# Replacements in a nanobody against SepF

The target is cell division protein SepF from the TACK group.

Target sequence: MRSESQKALYYVTSYSIKTEEDVRKVKEDVRNNFIVILRITPLLERGREITIKVINQIYEYVVSMGGDMARLGEDRIVLTPPGVRIWRDMGT

Starting nanobody, numbered sequentially along the chain: EVQLQASGGGLVQAGGSLRLSCAASRSVRRFILMGWYRQAPGKQRELVASINPLGFYDYPDSVKGRFAISRDNAENTVYLQMNSLKPEDTAVYYCNTRAFGGRQFWGQGTQVTVSS

All structures and effects described here are computed predictions, and real binding may differ.

1. Is it true that F100D is predicted to bind more poorly than the parent, meaning the best design so far, here the starting nanobody? Result: Yes, far more poorly. In the binder's CDR3 loop, F100 rests against Y59, E60 and V63 on a target helix. With aspartate, no reliable binding arrangement emerges, plausibly because a broad nonpolar ring gives way to a negative charge beside target E60.

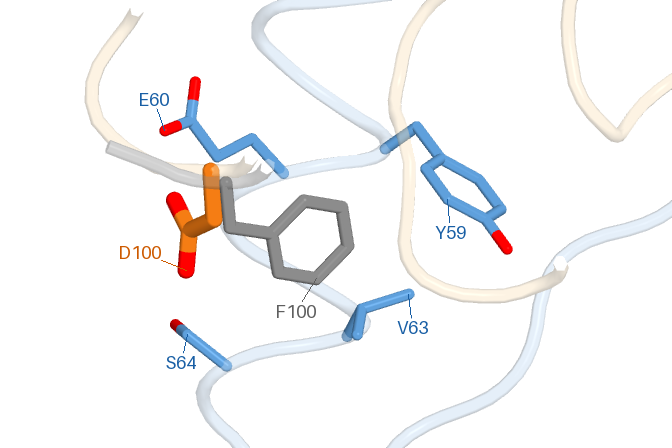
F100D beside target Y59, E60, V63 and S64, with the old side chain gray, the new one orange and target residues blue. These views use one predicted model apiece and draw its polar contacts as dashes; a bond that most other predictions lack is treated as absent in the text.

2. Would F100R be expected to bind less well than the parent? Result: Yes, much weaker binding is predicted. Arginine could in principle pair with target E60, yet the binder's placement becomes uncertain. A complementary charge seems a poor substitute for the ring's packing against target Y59 and V63.

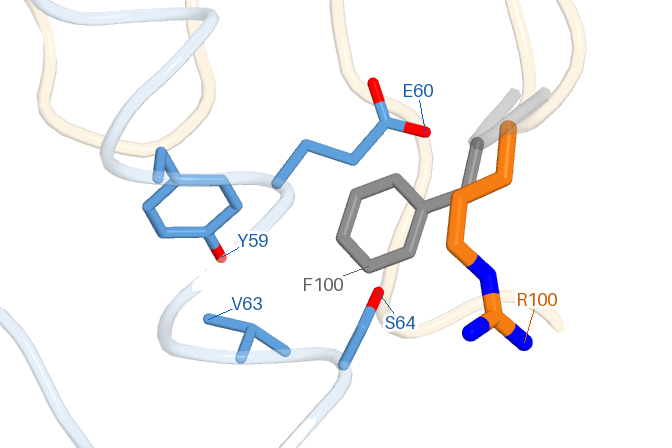
F100R, laid onto the parent's pose, beside target Y59, E60, V63 and S64.

3. Is I32V predicted to make the binder stickier to the target? Result: Yes, the variant is modelled as stickier, and it becomes the parent. In CDR1, I32 lies against target N56 and E60. Valine, one carbon smaller, gives up the E60 contact in this model but still meets N56 and adds a backbone hydrogen bond to it. Less bulk may let the loop settle better against the helix.

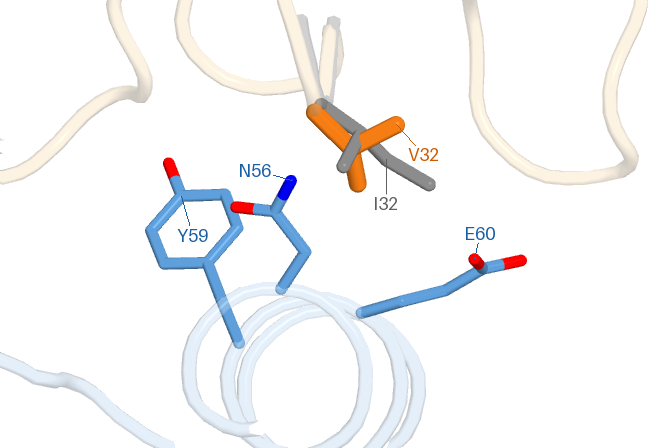
I32V with target N56, Y59 and E60.

4. If this new parent carried F100D, would it be expected to hold the target more firmly? Result: No, a far looser hold is predicted. Binder F100 still covers target Y59, E60 and V63 in the parent, and aspartate again leaves the complex ill-defined. The gain from I32V does not make up for it.

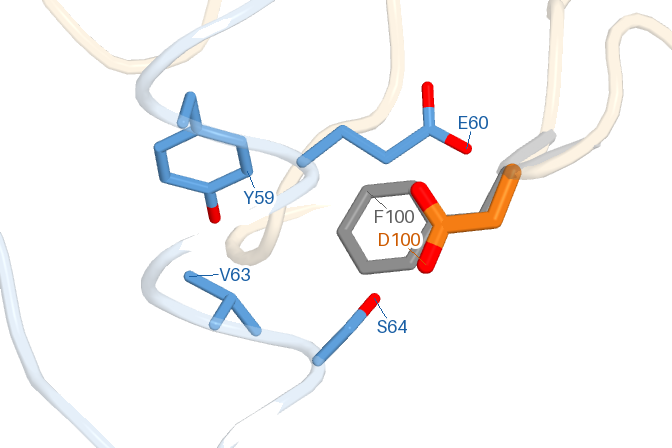
F100D, superimposed on the parent's pose, with target Y59, E60, V63 and S64.

5. Is it true that G55D/F100L is predicted to bind more poorly than the parent? Result: Yes, computed binding is far poorer. Binder position 55, in CDR2, only grazes target R71 as either residue. Leucine at 100 keeps target E60 and V63 and reaches S64, but loses Y59. The backbone hydrogen bond from binder G101 to target E60 also disappears, although binder F56 gains contact with target I52. The losses point toward CDR3, but the two replacements are not tested separately.

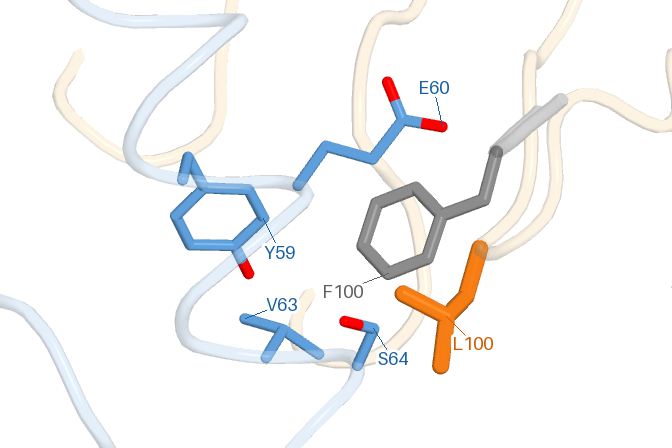
F100L with target Y59, E60, V63 and S64.

6. Would Y57H/G101N be expected to bind less well than the parent? Result: Yes, much weaker binding is predicted. In this parent, Y57 of CDR2 only brushes target R48 and I52, while G101 of CDR3 makes its backbone hydrogen bond to target E60. The variant cannot be placed reliably. Glycine may allow a backbone shape that asparagine disfavors, though this step alone cannot assign the blame.

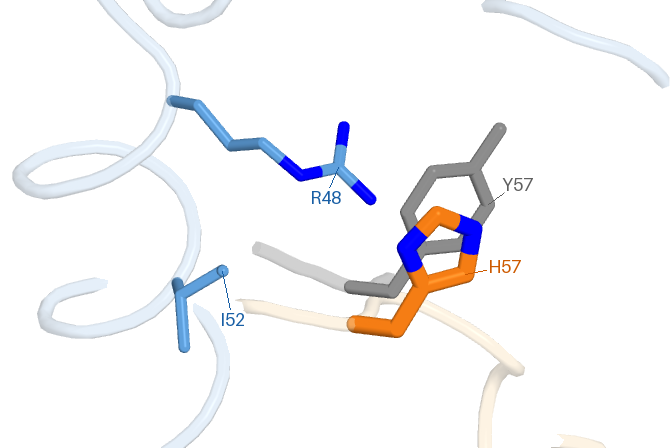
Y57H near target R48 and I52.

7. Is N52W expected to make the binder stickier? Result: No, it is predicted to be far less sticky. Binder N52, in CDR2, hydrogen-bonds to target N56. With tryptophan, no convincing complex forms in the model, probably because the large ring cannot reproduce a small amide's bond in the same space.

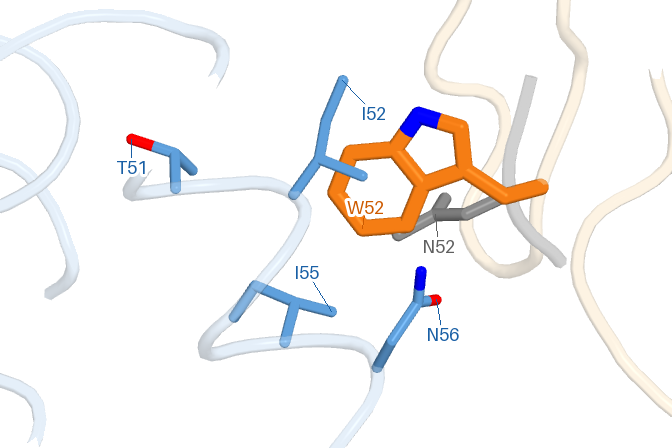
N52W among target T51, I52, I55 and N56.

8. With P53A, would the binder be expected to hold the target more firmly? Result: Yes, a firmer hold is predicted, and P53A joins I32V in the parent. Proline and alanine at this CDR2 position both sit against target Y59, so the contacts do not explain the gain. One possibility is that removing proline's ring relaxes the loop backbone while preserving a small nonpolar contact.

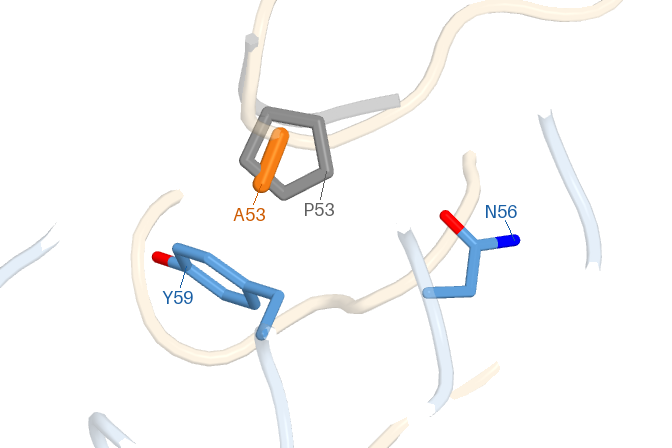
P53A beside target N56 and Y59.

9. Is it true that R29A/F100I is predicted to bind more poorly than the parent? Result: Yes, computed binding is far poorer. In CDR1, R29 forms a salt bridge with target D68 and a backbone hydrogen bond to target Y59, whereas alanine makes no lasting contact. Isoleucine at 100 retains only target V63, and binder G101 loses its bond to target E60. Both loops lose contacts, so either replacement could contribute.

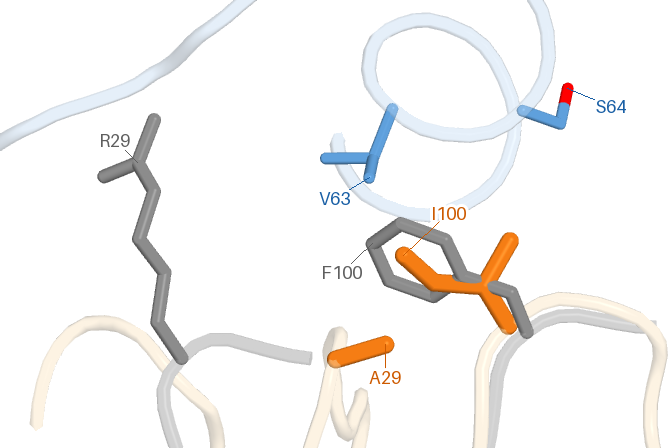
R29A/F100I, with the parent laid onto the new pose, near target V63 and S64.

10. Would D58Y/F100N be expected to bind less well than the parent? Result: Yes, much weaker binding is predicted. Binder D58, in CDR2, merely skims target R48 and I52, whereas F100 sits squarely on the helix. The variant has no dependable placement. Trading the ring for a small polar amide is the likelier cause, given the earlier steps, but an effect of D58Y cannot be excluded.

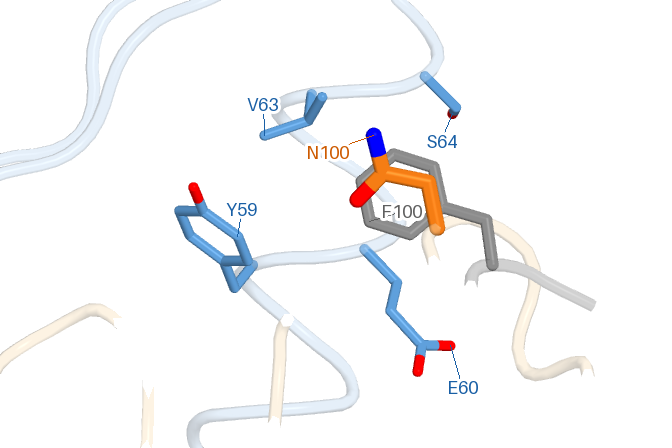
F100N with target Y59, E60, V63 and S64.

11. Is A53E predicted to make the binder stickier? Result: No, it is modelled as far less sticky. The methyl group of binder A53 touches target Y59, and with glutamate the binding arrangement becomes uncertain. Since proline and alanine both fit here, the site probably suits a compact nonpolar group better than a long, charged one.

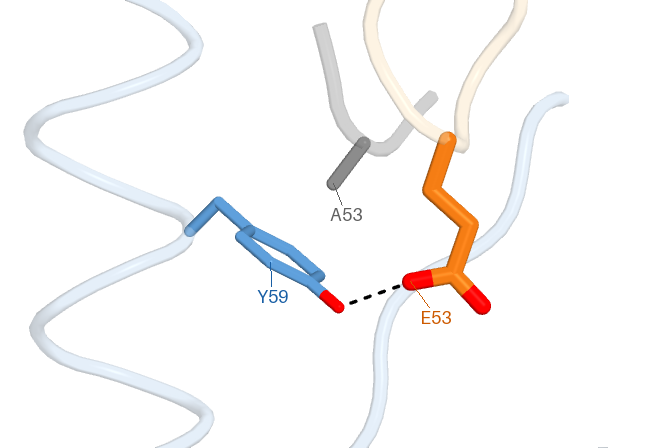
A53E beside target Y59.

12. If the current parent carried G55D/F100L, would it be expected to hold the target more firmly? Result: No, it is predicted to hold less firmly. Binder position 55 again stays at the fringe of target R71. Leucine at 100 meets target E60 and V63 but misses Y59, binder G101 loses its bond to E60, and binder L54 loses contact with R71. The setback is smaller than in step 5, but again suggests that leucine cannot fill the ring's role.

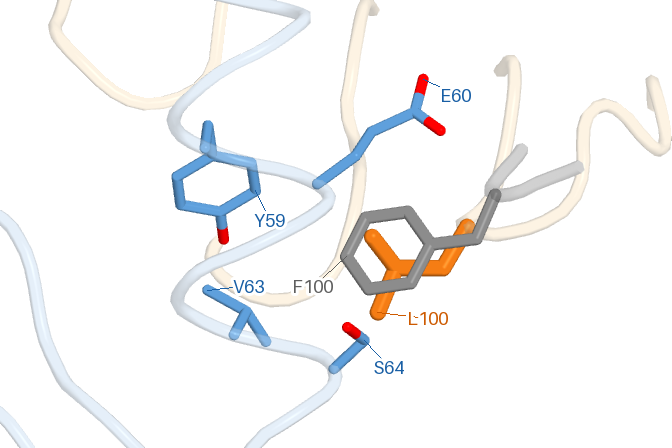
F100L against target Y59, E60, V63 and S64.

13. Is it true that R29N is predicted to bind more poorly than the parent? Result: Yes, modelled binding is far poorer. Binder R29 lies near the positive target residues R85 and R88, so removing its charge might seem helpful. Yet asparagine leaves the binder without a trustworthy placement. Arginine's reach and its salt bridge to target D68 apparently outweigh any repulsion.

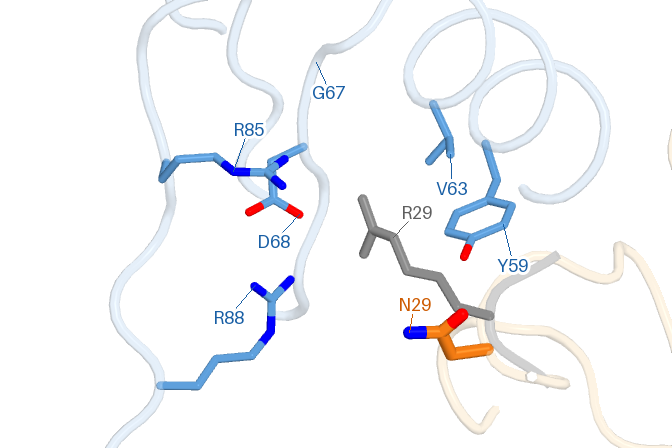
R29N, laid onto the parent's pose, with target Y59, V63, G67, D68, R85 and R88.

14. Would F100A be expected to bind less well than the parent? Result: Yes, much weaker binding is predicted. Alanine hardly reaches target E60 and V63. Other contacts shift: target Y59 loses binder L54 and gains binder V32, while binder F56 picks up target L44. Because alanine adds neither charge nor bulk, this step suggests that losing the ring is costly in itself.

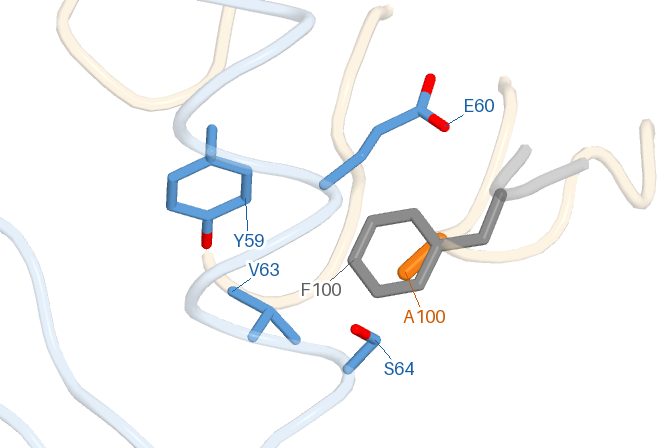
F100A with target Y59, E60, V63 and S64.

15. Is F56Y expected to make the binder stickier? Result: No, it is predicted to be far less sticky. In CDR2, F56 nestles among target I40, T51, I52, I55 and R71, a largely nonpolar patch. Tyrosine adds only a hydroxyl, yet the complex can no longer be modelled with confidence. That group may lack room or a hydrogen-bonding partner.

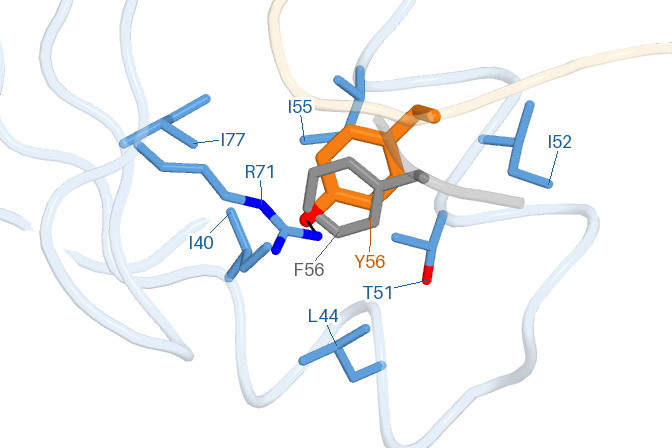
F56Y among target I40, L44, T51, I52, I55, R71 and I77.

16. With F100H, would the binder be expected to hold the target more firmly? Result: No, a far weaker hold is predicted. Histidine offers a ring in place of the one covering target Y59, E60 and V63, but no clear binding arrangement results. Its ring is smaller and more polar, so aromatic character alone seems insufficient.

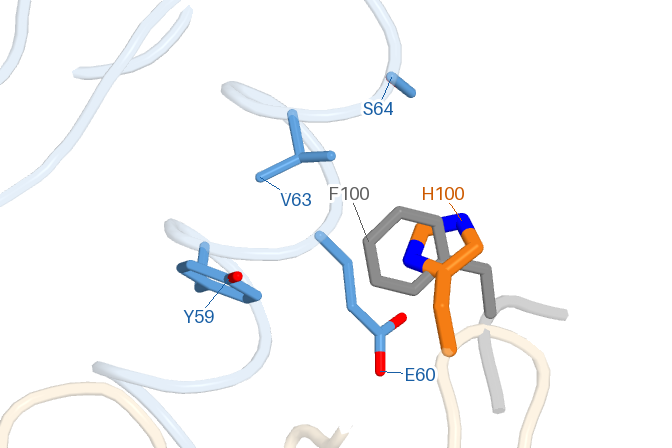
F100H beside target Y59, E60, V63 and S64.

17. Is it true that Y57H alone is predicted to bind more poorly than the parent? Result: No, computed binding is comparable, and the parent stays as it is. Tyrosine and histidine both make a backbone hydrogen bond to target R48, a contact that need not depend on the side chain. This tolerance casts suspicion on G101N in step 6, although that parent lacked P53A.

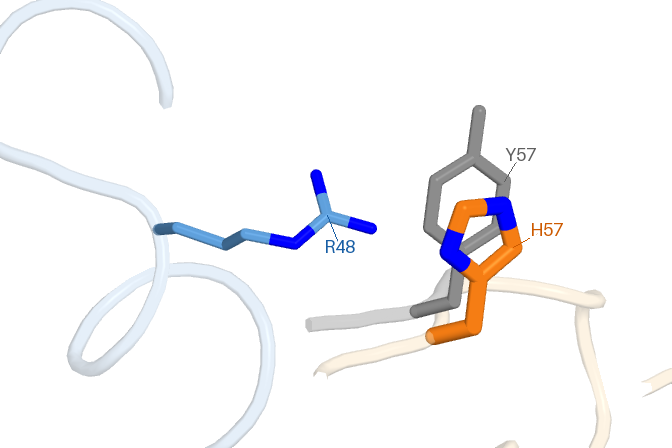
Y57H beside target R48.

18. Would L33Q/Y57T be expected to bind less well than the parent? Result: No, better binding is predicted, and both replacements are kept. In CDR1, L33 only grazes target I52 and N56, whereas glutamine hydrogen-bonds to N56. Threonine at binder position 57 preserves the backbone bond to target R48. The new polar contact is a plausible source of the gain, but neither replacement is tested alone.

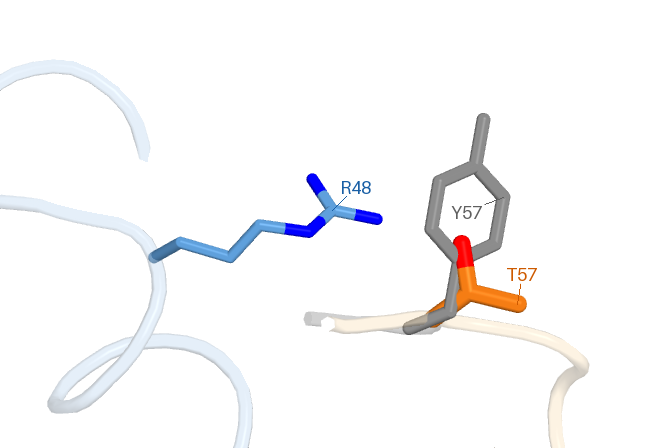
Y57T beside target R48.

The best design overall carries I32V/L33Q/P53A/Y57T. It is predicted to bind far better than the starting nanobody, and its interface is modelled with confidence.

Final sequence: EVQLQASGGGLVQAGGSLRLSCAASRSVRRFVQMGWYRQAPGKQRELVASINALGFTDYPDSVKGRFAISRDNAENTVYLQMNSLKPEDTAVYYCNTRAFGGRQFWGQGTQVTVSS

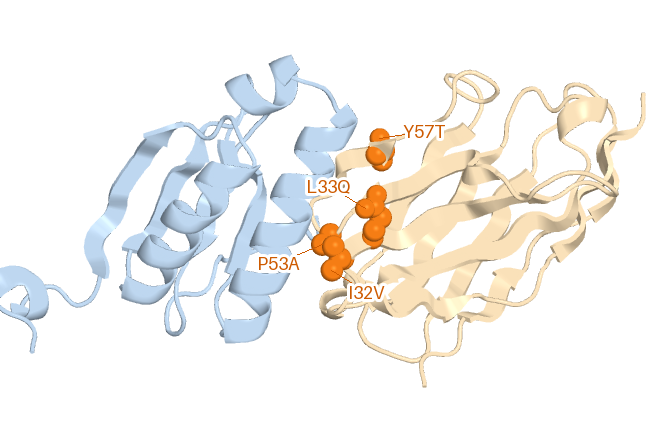
The whole final complex, with the target pale blue, the binder pale orange and the side chains that differ from the start as orange spheres.

Against this target, the predictions favor a binder with two nonpolar anchors. One is F100, lying on the target helix at Y59, E60, V63 and S64. The other is F56 with its neighbor L54, covering the patch around target I40, I55 and I77, though L54 is never varied. Around these, the predictions favor arginine at binder position 29 to pair with target D68, and amides at 52 and probably 33 to bond with target N56. Compact side chains do best at binder positions 32 (valine) and 53 (alanine), and glycine seems worth keeping at 101. Position 57, which bonds through the backbone, accepts varied side chains.

The changes to avoid in the binder, on these predictions, are replacing F100, adding a hydroxyl to F56, shortening and neutralizing R29, and putting a bulky ring at 52 or a long acidic side chain at 53.